# Mutating a minibinder against an HPt domain-containing protein

How does a binder cover a greasy patch while satisfying the polar groups around it? That is the problem posed by this target, an HPt domain-containing protein from Paracoccaceae. Its largely helical site presents proline, alanine, valine and leucine alongside a tyrosine and several acidic residues, and polar groups are costly to bury without a partner.

Target sequence, possibly one domain of the protein: MAQVSRLRCDEAMALDPARLVVLYAELGQDAAERVISAAMEDLAGHLNMLEDAATIGHRTRLRRTIAEICVLAEQVGLTSMVRVARHLAQCVEQDDPIAQSAVMARLGRIAERSLTEVWDLGDLSS

Starting minibinder, 81 residues: SKRKLVELLLKVMGFYGDRDIFDALLDKLDAQKLKILFRRLIRIKKKSGMTSESEAKELLAEFDELFEEVVANDDDDDEDV

Predicted starting complex, target first:
Amino acid sequence: MAQVSRLRCDEAMALDPARLVVLYAELGQDAAERVISAAMEDLAGHLNMLEDAATIGHRTRLRRTIAEICVLAEQVGLTSMVRVARHLAQCVEQDDPIAQSAVMARLGRIAERSLTEVWDLGDLSS
Amino acid sequence: SKRKLVELLLKVMGFYGDRDIFDALLDKLDAQKLKILFRRLIRIKKKSGMTSESEAKELLAEFDELFEEVVANDDDDDEDV
Repeated sequence: MAQVSRLRCDEAMALDPARLVVLYAELGQDAAERVISAAMEDLAGHLNMLEDAATIGHRTRLRRTIAEICVLAEQVGLTSMVRVARHLAQCVEQDDPIAQSAVMARLGRIAERSLTEVWDLGDLSS
Repeated sequence: SKRKLVELLLKVMGFYGDRDIFDALLDKLDAQKLKILFRRLIRIKKKSGMTSESEAKELLAEFDELFEEVVANDDDDDEDV
């Protein structure tokens, strides 16, 4: 039977645990947590700007905001978010509004899960 | 020793044999911080389906055993490598 150990990490995983090890090794626990928290705040802001840009149809802002999301997500190891944001960029370039809407909804769900997982990490520190 | 904690952590994460990461973790994290990080890593792997509940429990127990050995031997500080 196909196994749960390999089950759908692409959408469920908010933070790549291997990237977390690298961040802690480079910065130490306190600095790594501050970098992750700052990146998540910046991501939340860019996700709001993405929704605004999509609502008013501002394609240049849409492209730029997606690129910023990719940079921030890649910096902290949010692998699923990078993949979905790149897919969104493709939808925008292909002018496919149905796919764009669906992919934006996926990105929103991944962002919510990312915030939840970062919050859970903070609880363990207390 | 603390080295054994880092070795187990890196083995579980697939960084086995990566001397640069090994040395950095030894330098940056004390045993308490390694325990916190390890528990976070196992929790993430379990939630993502990368490890089973029983496997996670065994890994945490193995780490805790090594951790207790380190704490018991180095109450004041850990000057050993």

Every structure and binding outcome here comes from computational prediction, not measurement. Mutations are always in the binder, and target residues are labelled as such. Each mutant is compared with its parent, the best design up to that point.

## Ala24Ser

Ala24, in helix 2, rests against target Ala25. Does Ala24Ser make a better binder?

Prediction: No, it is about the same. Serine keeps the contact, probably because it is nearly as small as alanine. The parent stays.

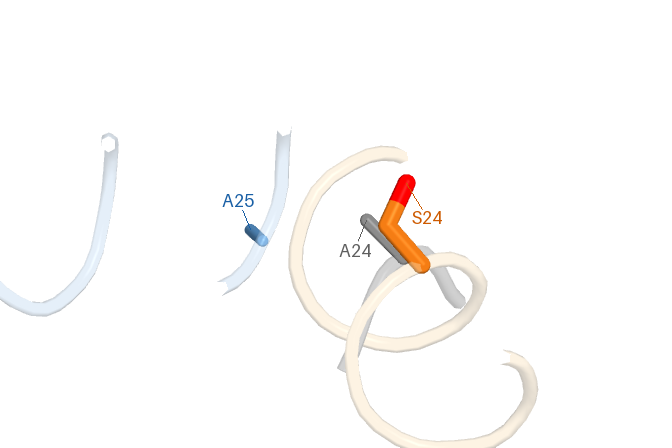
Ala24Ser beside target Ala25, with the old side chain in gray, the new one in orange and the target in blue. The close-ups each come from a single predicted structure, whose polar contacts are dashed; a bond that most other predictions lack is treated as absent in the text.

## Leu9Ala and Lys47Ala

Leu9, in helix 1, meets target Val21, while Lys47, in helix 3, has no lasting contact. Does changing both to alanine sacrifice binding strength?

Prediction: Yes, much of the modelled strength is sacrificed, and the pair is dropped. No reliable bound arrangement emerges. Shortening Leu9 may uncover the valine, though neither mutation is tested alone.

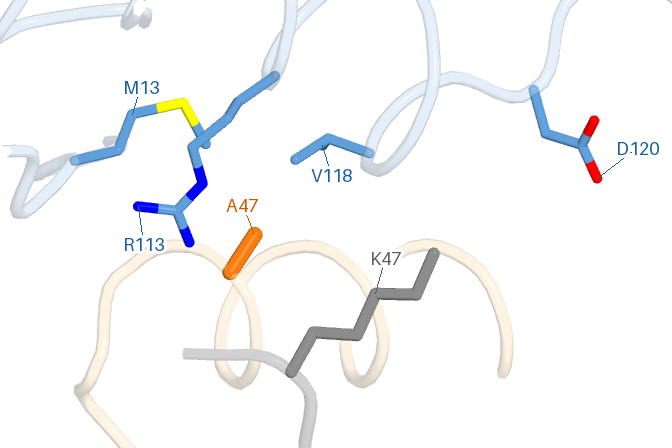
Lys47Ala with target Met13, Arg113, Val118 and Asp120.

## Phe15Tyr

Phe15 reaches from a loop onto target Ala18, Val21 and Val22. Put plainly, does Phe15Tyr help or harm binding?

Prediction: It harms predicted binding, so Phe15 stays. The binder's placement becomes uncertain. Tyrosine adds only a hydroxyl, which probably finds no partner among these nonpolar side chains.

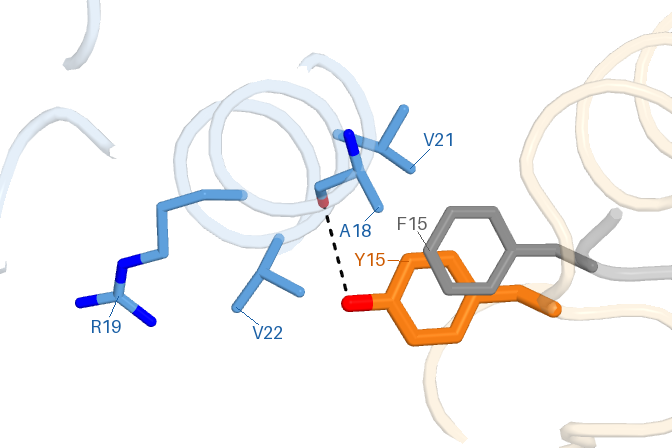
Phe15Tyr with target Ala18, Arg19, Val21 and Val22.

## Leu10Val and Phe15Tyr

Leu10, in helix 1, grazes target Val21, and Phe15 covers target Ala18, Val21 and Val22. Is Leu10Val with Phe15Tyr affinity-enhancing, affinity-reducing or neutral?

Prediction: Strongly affinity-reducing in the model, with no dependable complex, and the parent stands. Tyrosine is already unfavorable alone, and valine appears to add to the cost in this background.

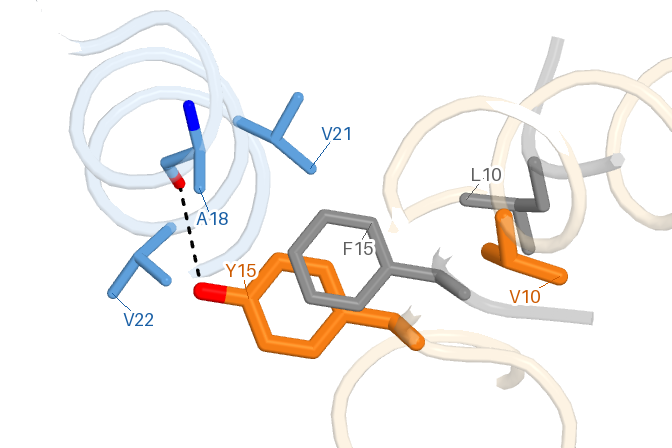
Phe15Tyr and Leu10Val with target Ala18, Val21 and Val22.

## Lys33Glu

Lys33, in helix 3, lies against target Gln29. Is binding gained or reduced with Lys33Glu?

Prediction: Computed binding is gained, and this mutant becomes the parent. Glutamate touches the same glutamine, so the contacts do not explain the gain. A negative charge might ease repulsion among the many lysines and arginines of helix 3.

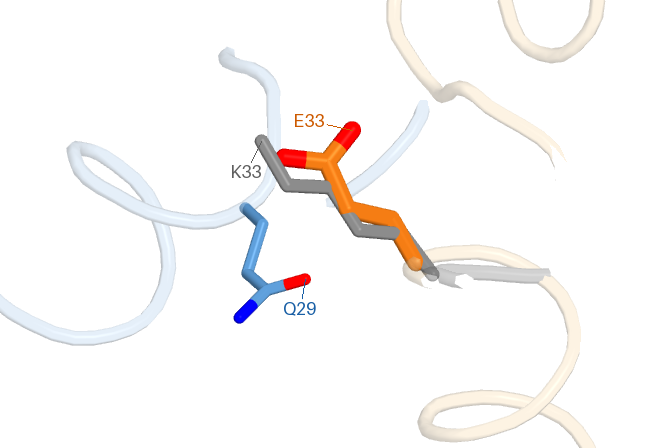
Lys33Glu beside target Gln29.

## Leu25Gly, Gln32Ser, Arg40Lys and Ser48Asn

Leu25, in helix 2, covers target Tyr24 and Ala25. In helix 3, Gln32 has no regular partner and Ser48 touches target Met13. Arg40 forms a salt bridge with target Glu33, hydrogen-bonds to target Tyr24, Ser125 and the Leu121 backbone, and leans on target Leu121 and Leu124. Do these four mutations make a better binder?

Prediction: Yes, better binding is expected, and all four carry forward. Lys40 keeps arginine's contacts except the backbone bond and adds target Leu20. Asn48 still meets target Met13, Ser32 stays free, and Gly25 only brushes target Ala25.

Binder Phe22 now reaches target Val22, and Leu26 reaches target Val21 and Ala25, while Ala24, Lys28 and Leu29 release target Ala25, Gly28 and Tyr24, respectively. Helix 2 seems to resettle, but no single mutation can take the credit.

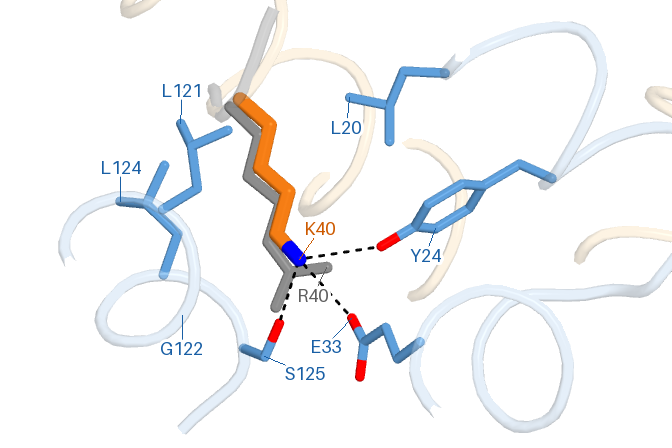
Arg40Lys among target Leu20, Tyr24, Glu33, Leu121, Leu124 and Ser125.

## Leu9Gln and Leu29Phe

Leu9 sits on target Val21, and Leu29, in a loop, sits on target Gly28. Do Leu9Gln and Leu29Phe sacrifice binding strength?

Prediction: Yes, predicted strength falls sharply, and neither is kept. The binder cannot be placed with confidence. An amide may suit the valine poorly, or the ring may crowd the target's backbone.

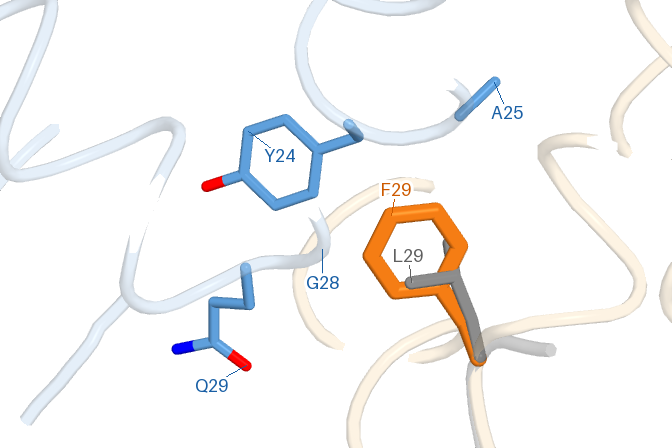
Leu29Phe laid onto the parent's pose, with target Tyr24, Ala25, Gly28 and Gln29.

## Leu37Ile and Arg39Tyr

In helix 3, Leu37 nestles against target Leu20 and Tyr24, while Arg39 skims target Leu124. Do Leu37Ile and Arg39Tyr help or harm?

Prediction: They greatly harm modelled binding and are set aside. The docking is unresolved. Isoleucine branches closer to the backbone than leucine and may fit badly, although the new tyrosine could also be responsible.

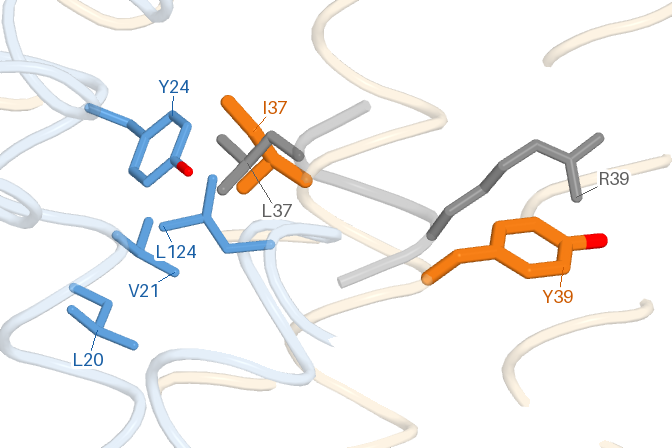
Leu37Ile and Arg39Tyr with target Leu20, Val21, Tyr24 and Leu124.

## Met13Ile, Leu26Ile, Leu37Phe and Asn48Trp

Binder Met13, in helix 1, covers target Pro17, Ala18 and Val21. Leu26 meets target Val21 and Ala25, Leu37 meets target Leu20 and Tyr24, and Asn48 meets target Met13. Is this mutant affinity-enhancing, affinity-reducing or neutral?

Prediction: Computed affinity is severely reduced, and the parent remains. No trustworthy pose appears. Two bulky rings and two beta-branched side chains may spoil the fit, but their effects cannot be separated.

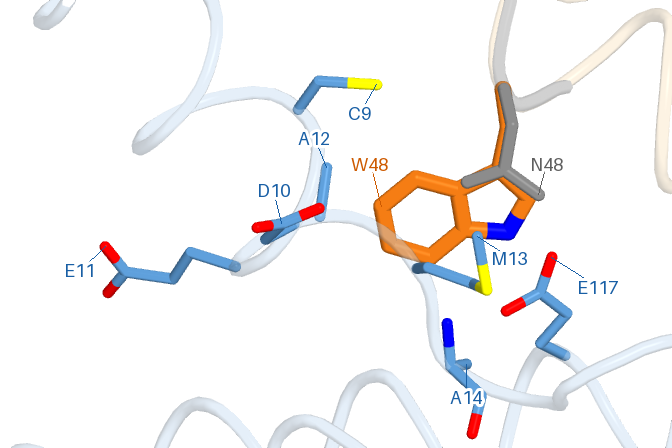
Asn48Trp laid onto the parent's pose, near target Cys9 through Ala14 and Glu117.

## Leu26Glu

Leu26, in helix 2, presses on target Val21 and Ala25. Is binding gained or reduced with Leu26Glu?

Prediction: Expected binding is greatly reduced, so leucine stays. Glutamate holds no stable contact. Binder Phe22 leaves target Val22 and Ile36 leaves target Gln29, although Leu29 regains target Tyr24. A carboxylate probably prefers water to this nonpolar surface.

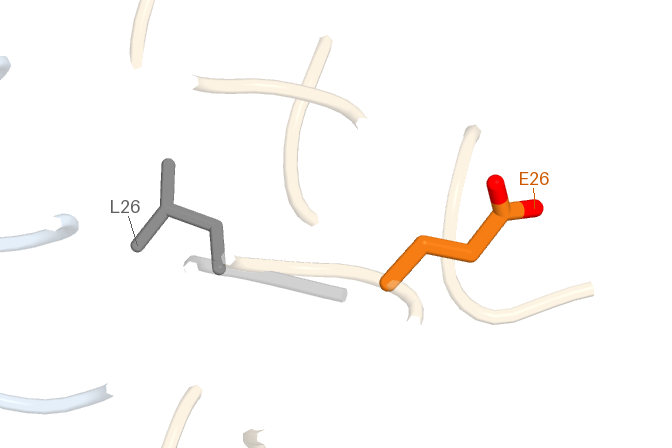
Leu26Glu with the parent laid onto the mutant's pose and no target residue close enough to draw.

## Leu37Asp

Leu37 lies against target Leu20 and Tyr24. Does Leu37Asp make a better binder?

Prediction: No, a far worse one is predicted, and it is discarded. No well-defined complex results. Aspartate is short, charged and poor at forming helices, so it likely cannot replace leucine's hydrophobic packing.

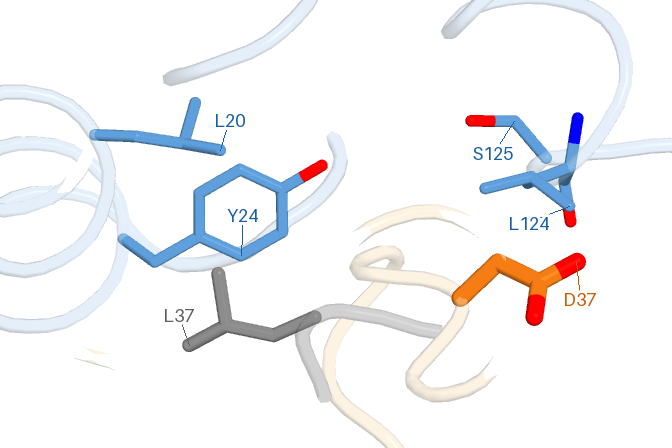
Leu37Asp laid onto the parent's pose, with target Leu20, Tyr24, Leu124 and Ser125.

## Phe22Ile and Asn48Met

Phe22, in helix 2, touches target Val22, and Asn48 touches target Met13. Do Phe22Ile and Asn48Met sacrifice binding strength?

Prediction: Yes, the computed loss is large, and the parent is retained. Ile22 keeps target Val22, while Met48 moves to target Ala14 and Pro17. Leu29 gains target Tyr24, Leu37 gains target Val21, and Lys40 hydrogen-bonds to the backbone of target Leu121. These added contacts leave the loss unexplained.

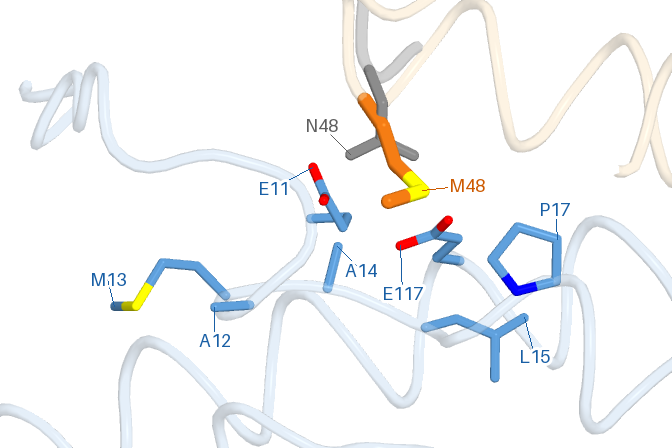
Asn48Met with target Met13, Ala14, Leu15, Pro17 and Glu117.

## Glu65Ala

Glu65, in helix 4, has no steady partner on the target. Does Glu65Ala help or harm?

Prediction: Neither, really; modelled binding is similar and the parent stays. Ala65 is also unengaged, which likely explains the tolerance. Elsewhere, Leu29 gains target Tyr24 and Arg39 gains target Leu124, while Leu9 and Phe15 lose target Val21.

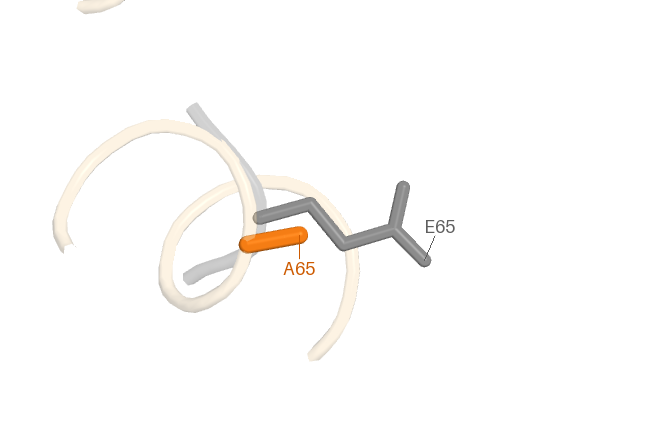
Glu65Ala, with no target residue near enough to draw.

## Leu26Met, Leu29Glu, Arg43Leu and Asn48Lys

Leu26 contacts target Val21 and Ala25, Leu29 contacts target Gly28, and Asn48 contacts target Met13. Arg43, in helix 3, lies along target Leu121 and Leu124 and hydrogen-bonds to the backbone of target Asp120. Do these four mutations enhance affinity, reduce it or leave it alone?

Prediction: They reduce predicted affinity heavily, and none is kept. The bound position is uncertain. Leucine cannot make arginine's hydrogen bond, and glutamate puts charge at a packing position, so either may contribute.

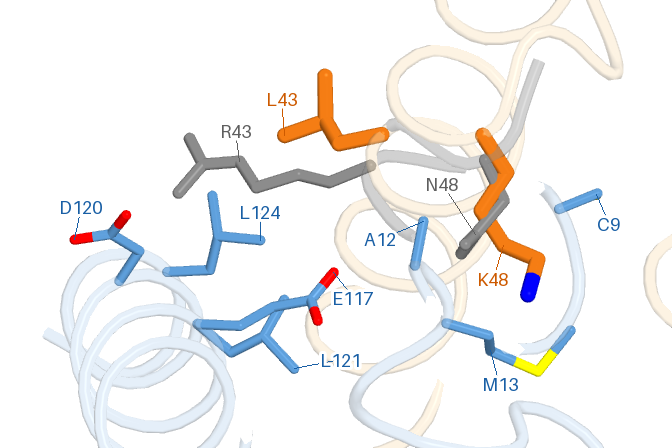
Asn48Lys and Arg43Leu laid onto the parent's pose, with target Met13, Glu117, Asp120, Leu121 and Leu124.

## Leu10Val and Gly25Ile

In this parent, Leu10 makes no consistent contact and Gly25 scarcely reaches target Ala25. Is binding gained or reduced with Leu10Val and Gly25Ile?

Prediction: Modelled binding is gained, and this mutant becomes the parent. Ile25 settles on target Ala25, while Val10 stays off the interface. Binder Ile21, Ala24 and Lys28 pick up target Val22, Ala25 and Gly28, respectively, as Phe22 and Leu26 let go. Replacing flexible glycine may steady helix 2 and add nonpolar surface, though a contribution from Val10 cannot be excluded.

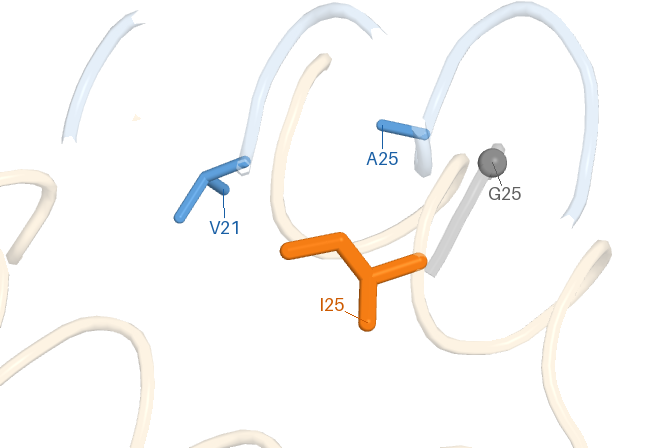
Gly25Ile with target Val21 and Ala25.

## Arg43Asn

Arg43 spans target Leu121 and Leu124 and hydrogen-bonds to the backbone of target Asp120. Does Arg43Asn make a better binder?

Prediction: No, a worse one is expected, so arginine stays. Asparagine retains only target Leu124. It is probably too short to reach the other two partners.

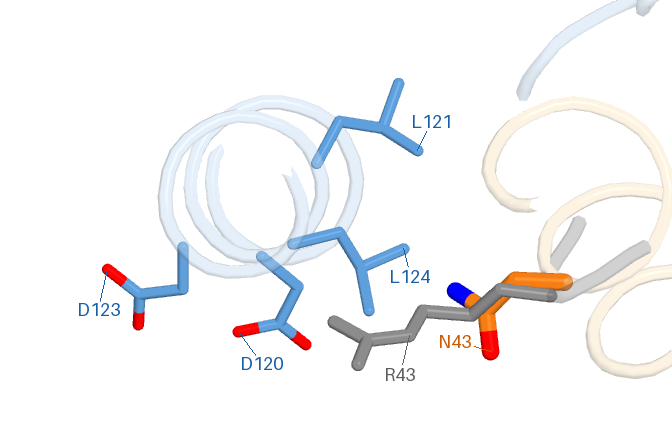
Arg43Asn with target Asp120, Leu121, Asp123 and Leu124.

## Leu9Glu, Lys28Leu, Ile36Ser and Leu37Met

Leu9 touches target Val21, Lys28 in helix 2 touches target Gly28, and Leu37 touches target Tyr24. Ile36, in helix 3, grazes target Gln29, Leu124 and Ser125. Does this combination sacrifice binding strength?

Prediction: Yes, computed strength drops steeply, and the parent stands. No convincing pose is found. A charge beside target Val21 is one plausible cause among the four changes.

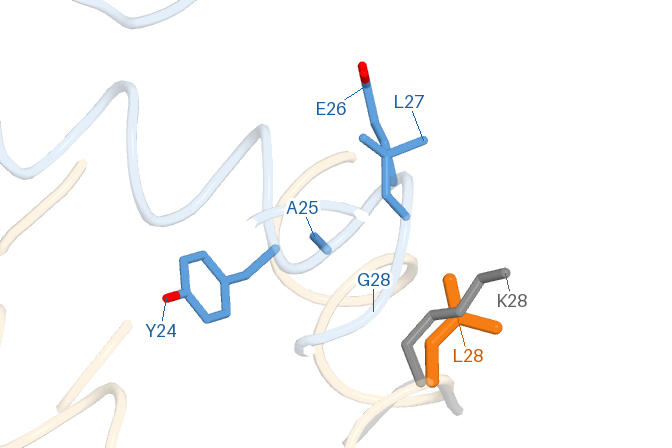
Lys28Leu laid onto the parent's pose, beside target Tyr24 through Gly28.

## Ile21Ala

Binder Ile21, in helix 2, covers target Val21, Val22 and Ala25. Does Ile21Ala help or harm?

Prediction: Neither; expected binding is about the same, and the parent is kept. Ala21 loses those contacts. Ile25 shifts from target Ala25 to target Val21, and Lys28 gains target Ala25 and Leu27, while Ala24 releases target Ala25 and Leu29 releases target Gln29. Neighbors appear to compensate for the missing bulk.

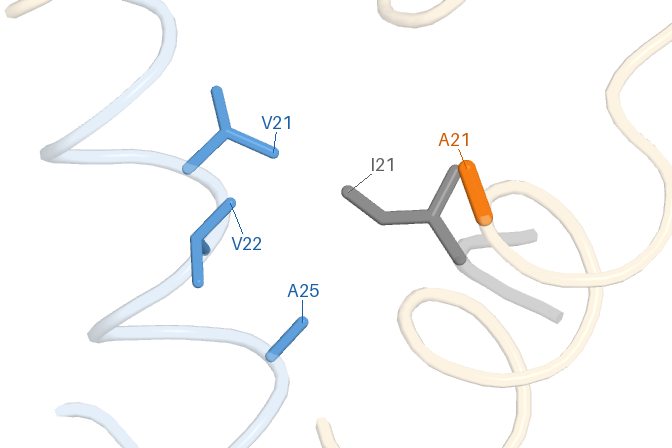
Ile21Ala with target Val21, Val22 and Ala25.

## Ile21Lys, Ile25Gly, Lys35Arg and Ile36Asn

Ile21 covers target Val21, Val22 and Ala25, sharing the alanine with Ile25. In helix 3, Lys35 is unengaged and Ile36 brushes target Gln29, Leu124 and Ser125. Is this mutant affinity-enhancing, affinity-reducing or neutral?

Prediction: Strongly affinity-reducing in the model, and it is not adopted. Lys21 and Arg35 find no lasting partner, Gly25 hardly meets target Ala25, and Asn36 hydrogen-bonds to target Gln29. Binder Phe22, Leu26 and Arg39 gain target Val22, Val21 and Leu124, respectively, while Ala24, Lys28 and Leu29 lose target Ala25, Gly28 and Gln29. Removing both helix 2 isoleucines may cost more packing than the new contacts repay.

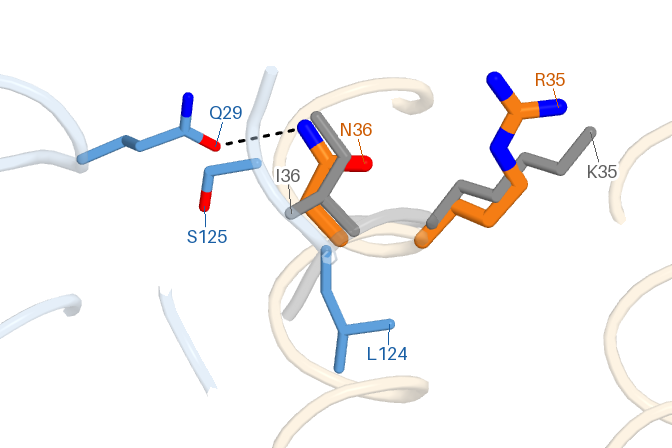
Ile36Asn and Lys35Arg with target Gln29, Leu124 and Ser125.

## What this target wants from a binder

The best design is the mutant made by adding Leu10Val and Gly25Ile. Relative to the start it carries Leu10Val, Leu25Ile, Gln32Ser, Lys33Glu, Arg40Lys and Ser48Asn. It is predicted to bind far better, with a confidently modelled interface.

Final sequence: SKRKLVELLVKVMGFYGDRDIFDAILDKLDASELKILFRKLIRIKKKNGMTSESEAKELLAEFDELFEEVVANDDDDDEDV

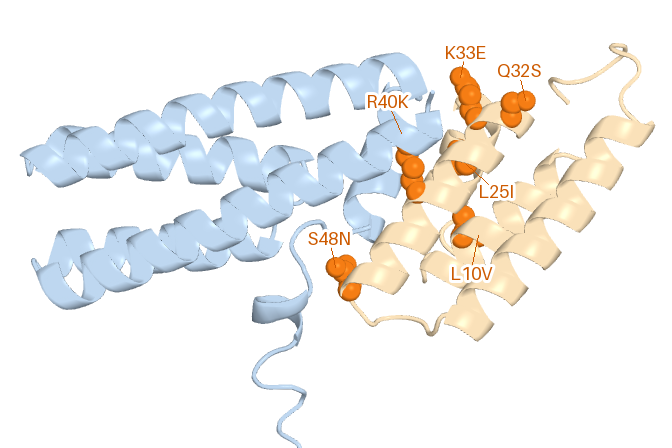
The final complex, with the target in pale blue, the binder in pale orange and side chains that differ from the start as orange spheres.

The predictions favor nonpolar side chains over the target helix from Pro17 to Ala25, supplied by binder Leu9, Met13, Phe15, Ile25, Leu37, Leu41 and Ile44. Single mutations support Phe15 and Leu37, whereas the others rest on contacts or combined mutants. Helix 2 seems adaptable, tolerating alanine at position 21 or serine at 24 in the parents tested.

At the polar edge, the predictions favor long, positive side chains that both pack and hydrogen-bond. Binder Lys40 engages target Tyr24, Glu33 and Ser125, and Arg43 reaches the backbone of target Asp120, with both lying against target Leu121 and Leu124. Glutamate is preferred to lysine at binder position 33. Asn48 touches target Met13 and bonds to the backbone of target Leu15, though its contribution is never isolated.

The predictions argue against acidic residues at binder positions 26 and 37, a hydroxyl on the ring at 15, and shortening Arg43 to asparagine. Replacing Leu9 also looks risky, since every mutant that does so is computed to bind far worse, although each carries other mutations too.